Designing a minibinder against an Actinomadura WXG100 protein

Target, a WXG100 family type VII secretion protein: MSELEVALKHLHKDADNWRNAAKVMEKAARDVAAMKDLASGFGYLGKKAECDTTYATLNQTLVNVGGQAGKVFQEIAHKLDTVGRAYEHAEEMNVADVKKIRQGWHI

Starting binder, 90 residues: NILAKFLSVLKGLKSAISDNYTEIKKKLAKVEEEEEEDEDEEEALKGLIKYFERILSILDDIIAVVEELADAQEEENEEEEEEEEEEEEG

Predicted complex (target, then binder):
């Protein structure tokens, strides 16, 4: 097994792990955002004690944390994919360089 | 270490939310103990309990995946150290 093949397997595994984590964070953000409609708890207490703004802020903060973390994790996964392509490109260029040298000697 | 810092923030947030959940449960117990029938307050408190229970469950899922990321990175670092040691023989 080549060192390049091992590195590519590690990069693919890393990218998949970060992508999976991004999906979990994005789902969490969507689930929290959907819970904003649990109005019976917030609306009634909010009317009595002006607590609706506090709980709405908490809900929005959690949505933002989940969404921003999901975006960052997706960007990390994309950067790892980009590094994987750079490794593949370098391998292809090395093979092509050898073939060009060999062809030059026989033409 | 960004993952360790994020995990620390998530666990701190879970702790703070758990404290609020406990306070809401204590308030519901007091409302249910009173002979005065404020069913609207009781319903609202039960709704908040369900809200916090769902939030804590979501936060647990988030913490679990961030812990898995941290474990995977530590395992990968150990593999890289072993490979570097073998290459020194070359």

The binder's two helices lay along a largely helical target surface, covering nonpolar residues such as Trp18, Met25, Met35, Leu62 and Phe73. Every structure and binding effect here was computed, not measured. Each trial edited the baseline, the best design so far. Below, edited residues are the binder's, and the residues they touch are the target's.

1. Asp40→Pro and Tyr51→Trp altered helix 2, where Asp40 touched Tyr44, and Tyr51 met Met35, Leu38 and Phe42 and hydrogen-bonded to Asn59. The variant was the weaker predicted binder. Pro40 kept its contact; Trp51 touched Met35, Tyr55, Leu58 and Asn59 without the hydrogen bond, a possible cost.

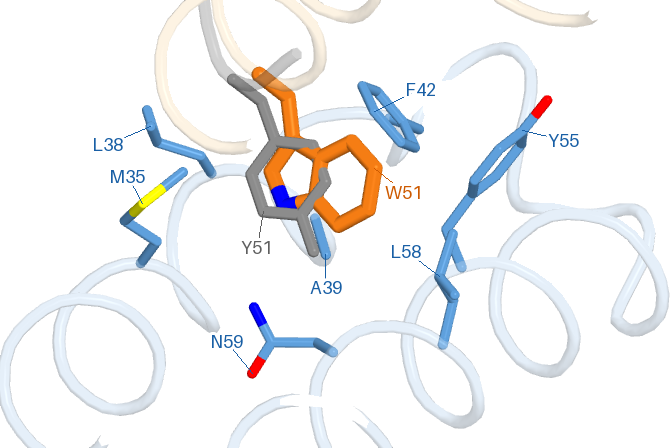
Tyr51→Trp near target Met35 and Asn59, with the old side chain gray, the new orange and target residues blue. Throughout, dashed lines are the polar contacts of just the one model drawn; some don't hold up in repeat predictions, and the text doesn't count them.

2. Phe6→Met, Leu48→Gln and Gln73→Ala came together. Phe6, in helix 1, had contacted Met25, Val65, Ala69 and Phe73; Leu48 met Phe42, Leu45 and Tyr55; Gln73 grazed Trp18. The edits probably left binding looser. Met6 kept only Phe73, Gln48 only Phe42, and Ala73 nothing steady, suggesting lost nonpolar packing.

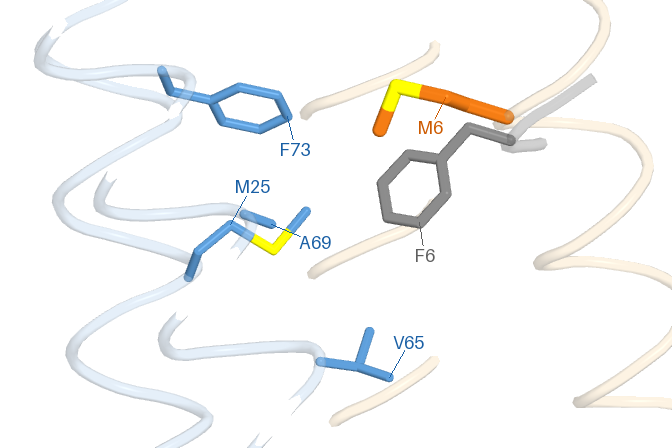
Phe6→Met beside target Met25, Val65, Ala69 and Phe73.

3. Consider Tyr51→Phe, Leu69→Glu and Glu79→Asp. Tyr51 bonded to Asn59, Leu69 rested against Asn17, Trp18, Ala21 and Phe73, and Glu79 had no stable partner. Predicted affinity fell sharply, and no reliable bound arrangement emerged. Removing the hydroxyl or placing a charge against nonpolar groups could each have contributed.

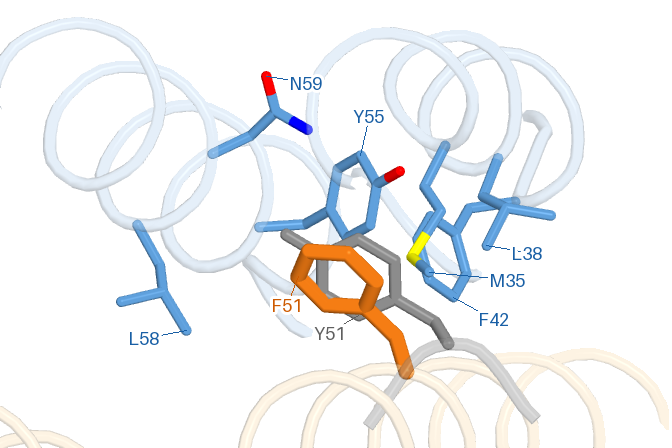
Tyr51→Phe with target Met35, Phe42 and Asn59.

4. Leu69→Ile reshaped that same Trp18 contact, while Glu87→Arg changed a residue with no steady partner. The pair was predicted to render the binder less potent. Ile69 retained only Trp18, and Arg87 found no partner. Branching near the backbone may have shortened the reach across this patch.

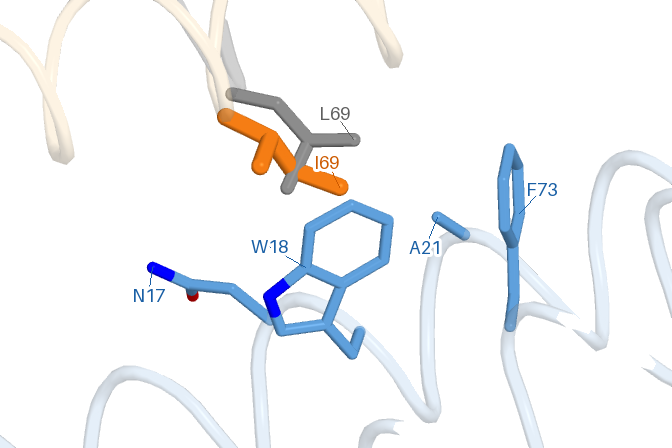
Leu69→Ile beside target Asn17, Trp18, Ala21 and Phe73.

5. Glu76→Ile replaced an acid in helix 2 that lay near Asp14. With this edit, the binder was expected to bind better, and it became the baseline. Ile76 packed against His10 and Arg102, and the binder's Glu80 gained a salt bridge to Arg102. Trading charge repulsion for packing likely explained the gain.

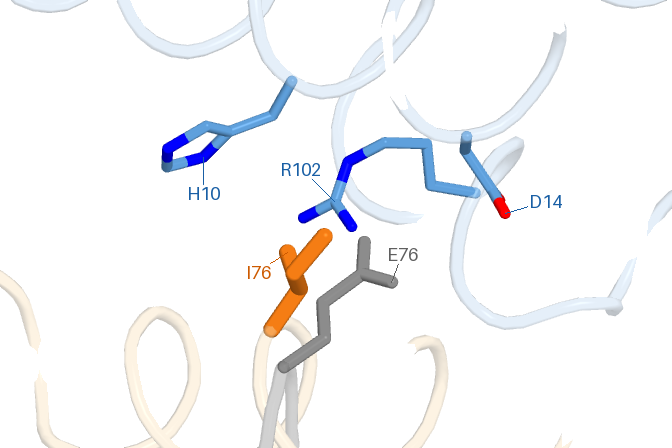
Glu76→Ile among target His10, Asp14 and Arg102.

6. Leu13→Thr changed a helix 1 residue that now only brushed Leu62. The variant was neither stronger nor weaker in the prediction, so the baseline stayed. Thr13 brushed Leu62 too, suggesting that leucine's bulk contributed little.

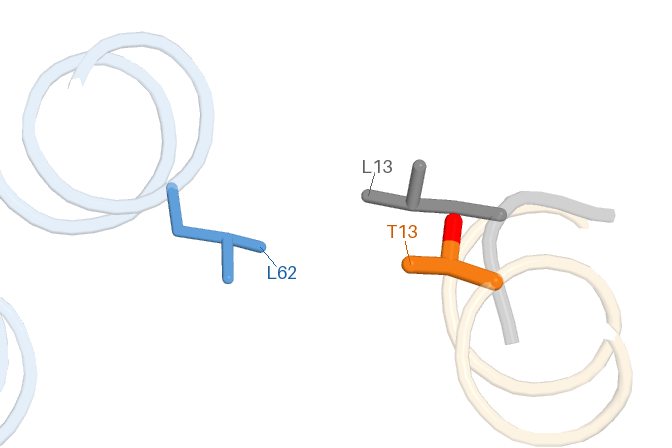
Leu13→Thr near target Leu62.

7. Leu48→Ile, Gln73→Glu and Glu84→Gly altered contacts with Phe42 and Tyr55, with Trp18, and with Lys99, respectively. Binding probably stayed about as tight, and the edits were dropped. Ile48 met Cys51 and Tyr55. Glu73 hydrogen-bonded to Trp18 and His106 and paired with Arg102, but sat near Asp14, while Gly84 lost the Lys99 salt bridge. Gains and losses may have cancelled.

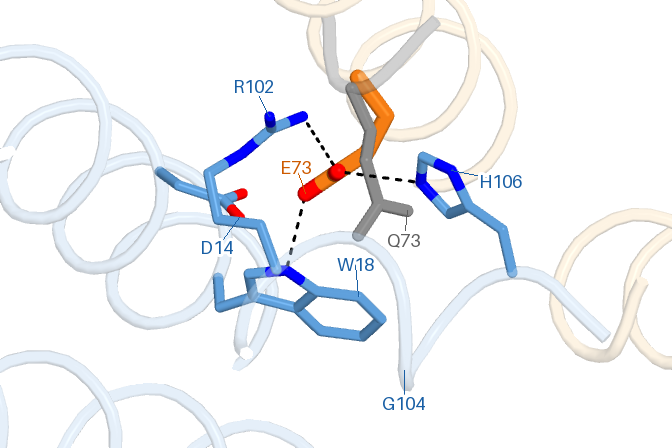
Gln73→Glu among target Asp14, Trp18, Arg102 and His106.

8. Next came Phe6→Tyr, Ile62→Met and Asn77→Ala. Phe6 occupied the Phe73 patch, Ile62 touched Met25 and Ala28, and Asn77 skimmed Arg102 and Gln103. Predicted affinity rose, and all three were carried forward. Tyr6 held Val65, Ala69 and Phe73, Met62 additionally reached the target's Leu62, and Ala77 skimmed Arg102. The binder's Val9 and Val66 also gained contacts. Fuller packing plausibly helped, though no edit was isolated.

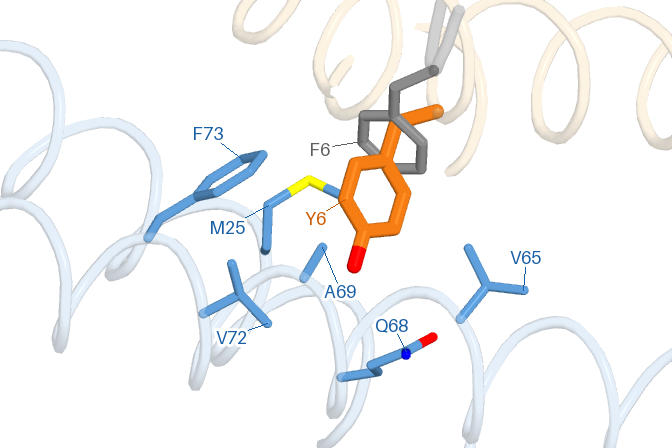
Phe6→Tyr beside target Val65, Ala69 and Phe73.

9. Leu13→Pro, Asp38→Glu and Tyr51→His were combined. Leu13 now touched Thr61, the loop residue Asp38 had no steady partner, and Tyr51 met Met35 and Ala39 and bonded to Asn59. The computed effect was lower potency. Pro13 and Glu38 made no lasting contact, and His51 touched Leu38 and Phe42 instead. The lost hydrogen bond or proline's disruption of helix 1 could have been responsible.

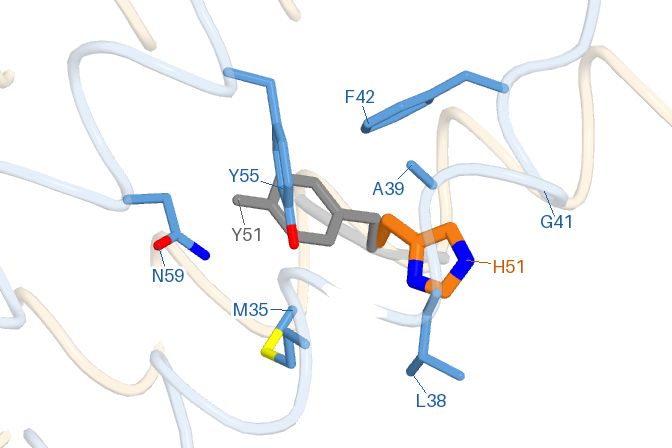
Tyr51→His near target Met35, Leu38, Phe42 and Asn59.

10. Ala16→Lys and Ile17→Ala changed neighbors in helix 1, of which only Ile17 touched the target, at Leu58. With both, the binder was expected to bind better, giving a new baseline. Lys16 had no steady partner and Ala17 hardly reached Leu58, although the binder's Leu59 gained the target's Leu62. The contacts did not clearly explain the improvement.

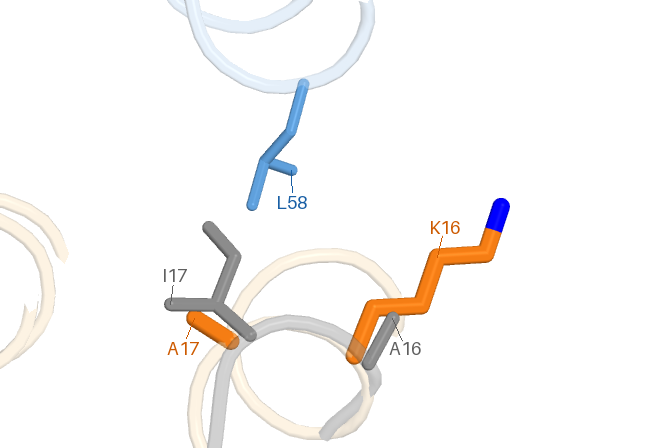
Ile17→Ala and Ala16→Lys near target Leu58.

11. Ile2→Gln, Tyr51→Met and Met62→Trp followed. Ile2 grazed Trp18, Val72 and His106, Tyr51 bonded to Asn59, and Met62 met Met25, Ala28 and Leu62. This variant was a much weaker predicted binder. Gln2 lost contact, Met51 lacked the hydrogen bond, and Trp62 added Gly66, while the binder's Tyr6 lost Val65 and Ala69. The bulky indole may have displaced neighboring packing.

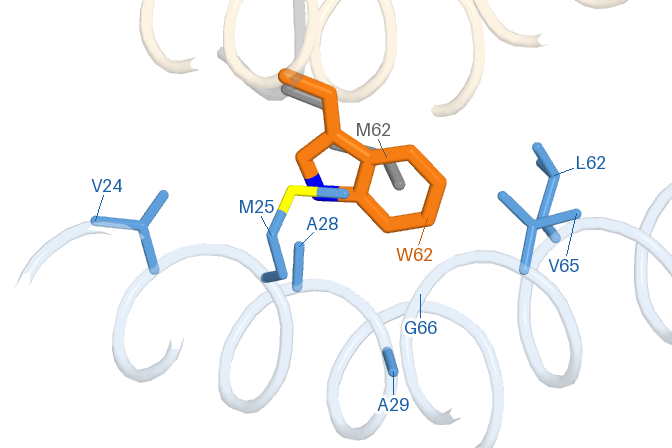
Met62→Trp among target Met25, Ala28, Leu62 and Gly66.

12. Ile2→Val, Lys27→Leu and Phe52→Ala altered Ile2's light contacts, Lys27's hydrogen bond to the Ala49 backbone, and Phe52's packing against Tyr55 and Leu58. They probably loosened binding. Val2 grazed Val72 and Phe73, Leu27 touched Ala49 without bonding, and Ala52 scarcely reached Tyr55. Losing the bond or the long side chain at 52 may have mattered.

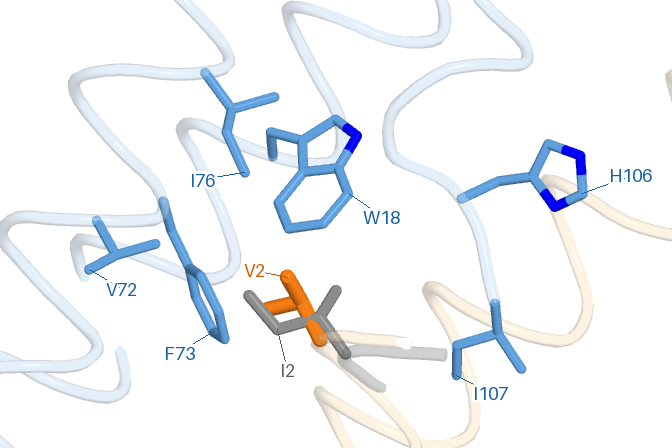
Ile2→Val near target Trp18, Val72 and Phe73.

13. Consider Asp40→Asn, Glu41→Arg and Glu87→Asp. Asp40 now lacked a steady partner, Glu41 leaned on Lys48, and Glu87 lay near the like-charged Glu3. Predicted affinity was about unchanged, and the baseline stood. Asn40 and Arg41 just brushed Lys48, and Asp87 made no stable contact, suggesting that these peripheral charges mattered little.

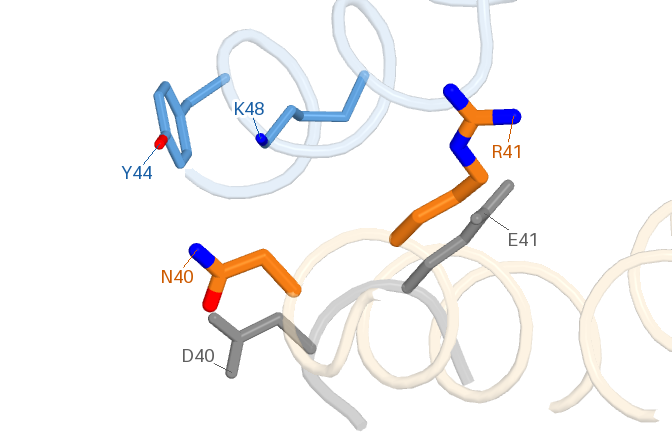
Glu41→Arg and Asp40→Asn near target Tyr44 and Lys48.

14. Glu41→Ala and Glu87→Gln neutralized the acids beside Lys48 and Glu3. The binder was modelled as about equally potent, and neither edit was kept. Ala41 lost contact and Gln87 grazed Glu3. Unlike in trial 5, relieving a like-charge pairing brought no evident gain, perhaps because little packing replaced it.

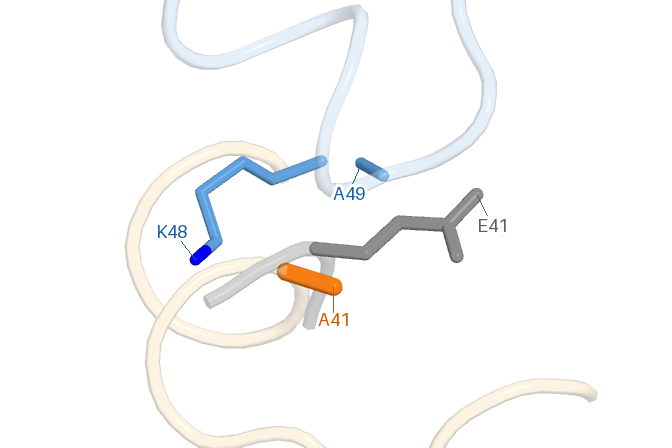
Glu41→Ala near target Lys48 and Ala49.

15. Ala4→Leu, Ile24→Thr and Gly47→Ala changed three residues, of which only Ile24 had a steady partner, Tyr55. With these, the binder was expected to bind about equally well, so the baseline remained. Leu4 and Thr24 made no lasting contact, while Ala47 reached Phe42, possibly offsetting the loss.

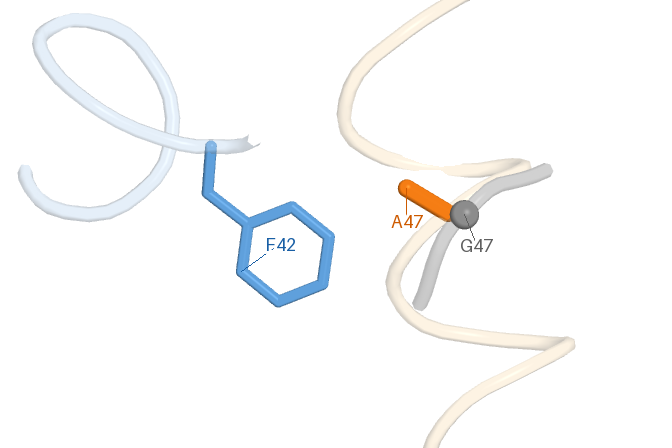
Gly47→Ala beside target Phe42.

16. Phe52→Arg, Ile55→Met and Leu69→Met altered helix 2. Phe52 met Tyr55 and Leu58; Ile55 met Val32, Met35 and Leu62; Leu69 met Asn17 and Trp18. The variant was predicted to be neither stronger nor weaker and was set aside. Arg52 kept Tyr55, Met55 shifted to Tyr55, Leu58 and Asn59, and Met69 added Ala21. Long, flexible side chains apparently supplied comparable packing.

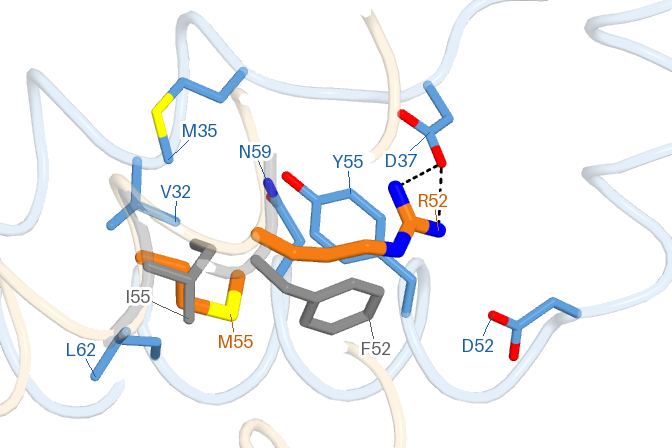
Ile55→Met and Phe52→Arg near target Met35, Tyr55 and Asn59.

The best design came from trial 10 and carried Phe6→Tyr, Ala16→Lys, Ile17→Ala, Ile62→Met, Glu76→Ile and Asn77→Ala. It was predicted to bind far better than the start, with a confidently modelled interface.

Final binder: NILAKYLSVLKGLKSKASDNYTEIKKKLAKVEEEEEEDEDEEEALKGLIKYFERILSILDDMIAVVEELADAQEEIAEEEEEEEEEEEEG

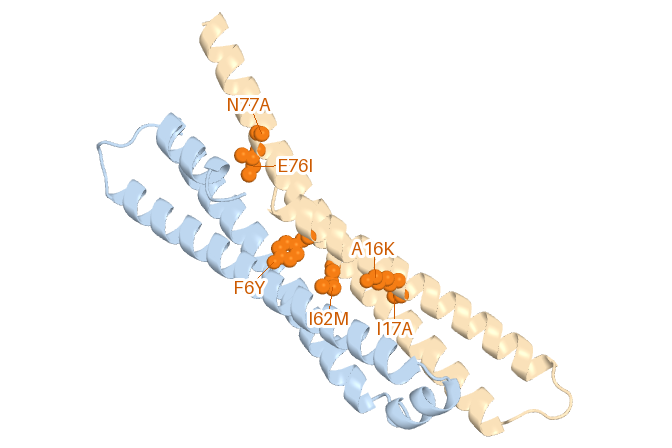
The final complex, with the target pale blue, the binder pale orange and side chains differing from the start as orange spheres.

The predictions favored a nonpolar stripe along binder helix 2, through positions 48, 55, 58, 62, 65 and 69, supported by an aromatic ring at 6 against the target's Val65, Ala69 and Phe73. Binder position 62 suited methionine, 69 leucine or methionine, and 52 a side chain long enough to pack against the target's Tyr55. The clearest single gain was isoleucine at 76, replacing an acid near the target's Asp14.

Among polar contacts, the predictions favored keeping binder Tyr51 bonded to the target's Asn59: every variant replacing it fared worse, though each carried other edits. Binder Lys27 and Glu80 added links to the target's Ala49 and Arg102, while charges at 41 and 87 seemed dispensable. Substitutions to avoid, all judged in combination, included methionine at 6, proline at 13, glutamine at 48, alanine at 52, tryptophan at 62, and glutamate or isoleucine at 69.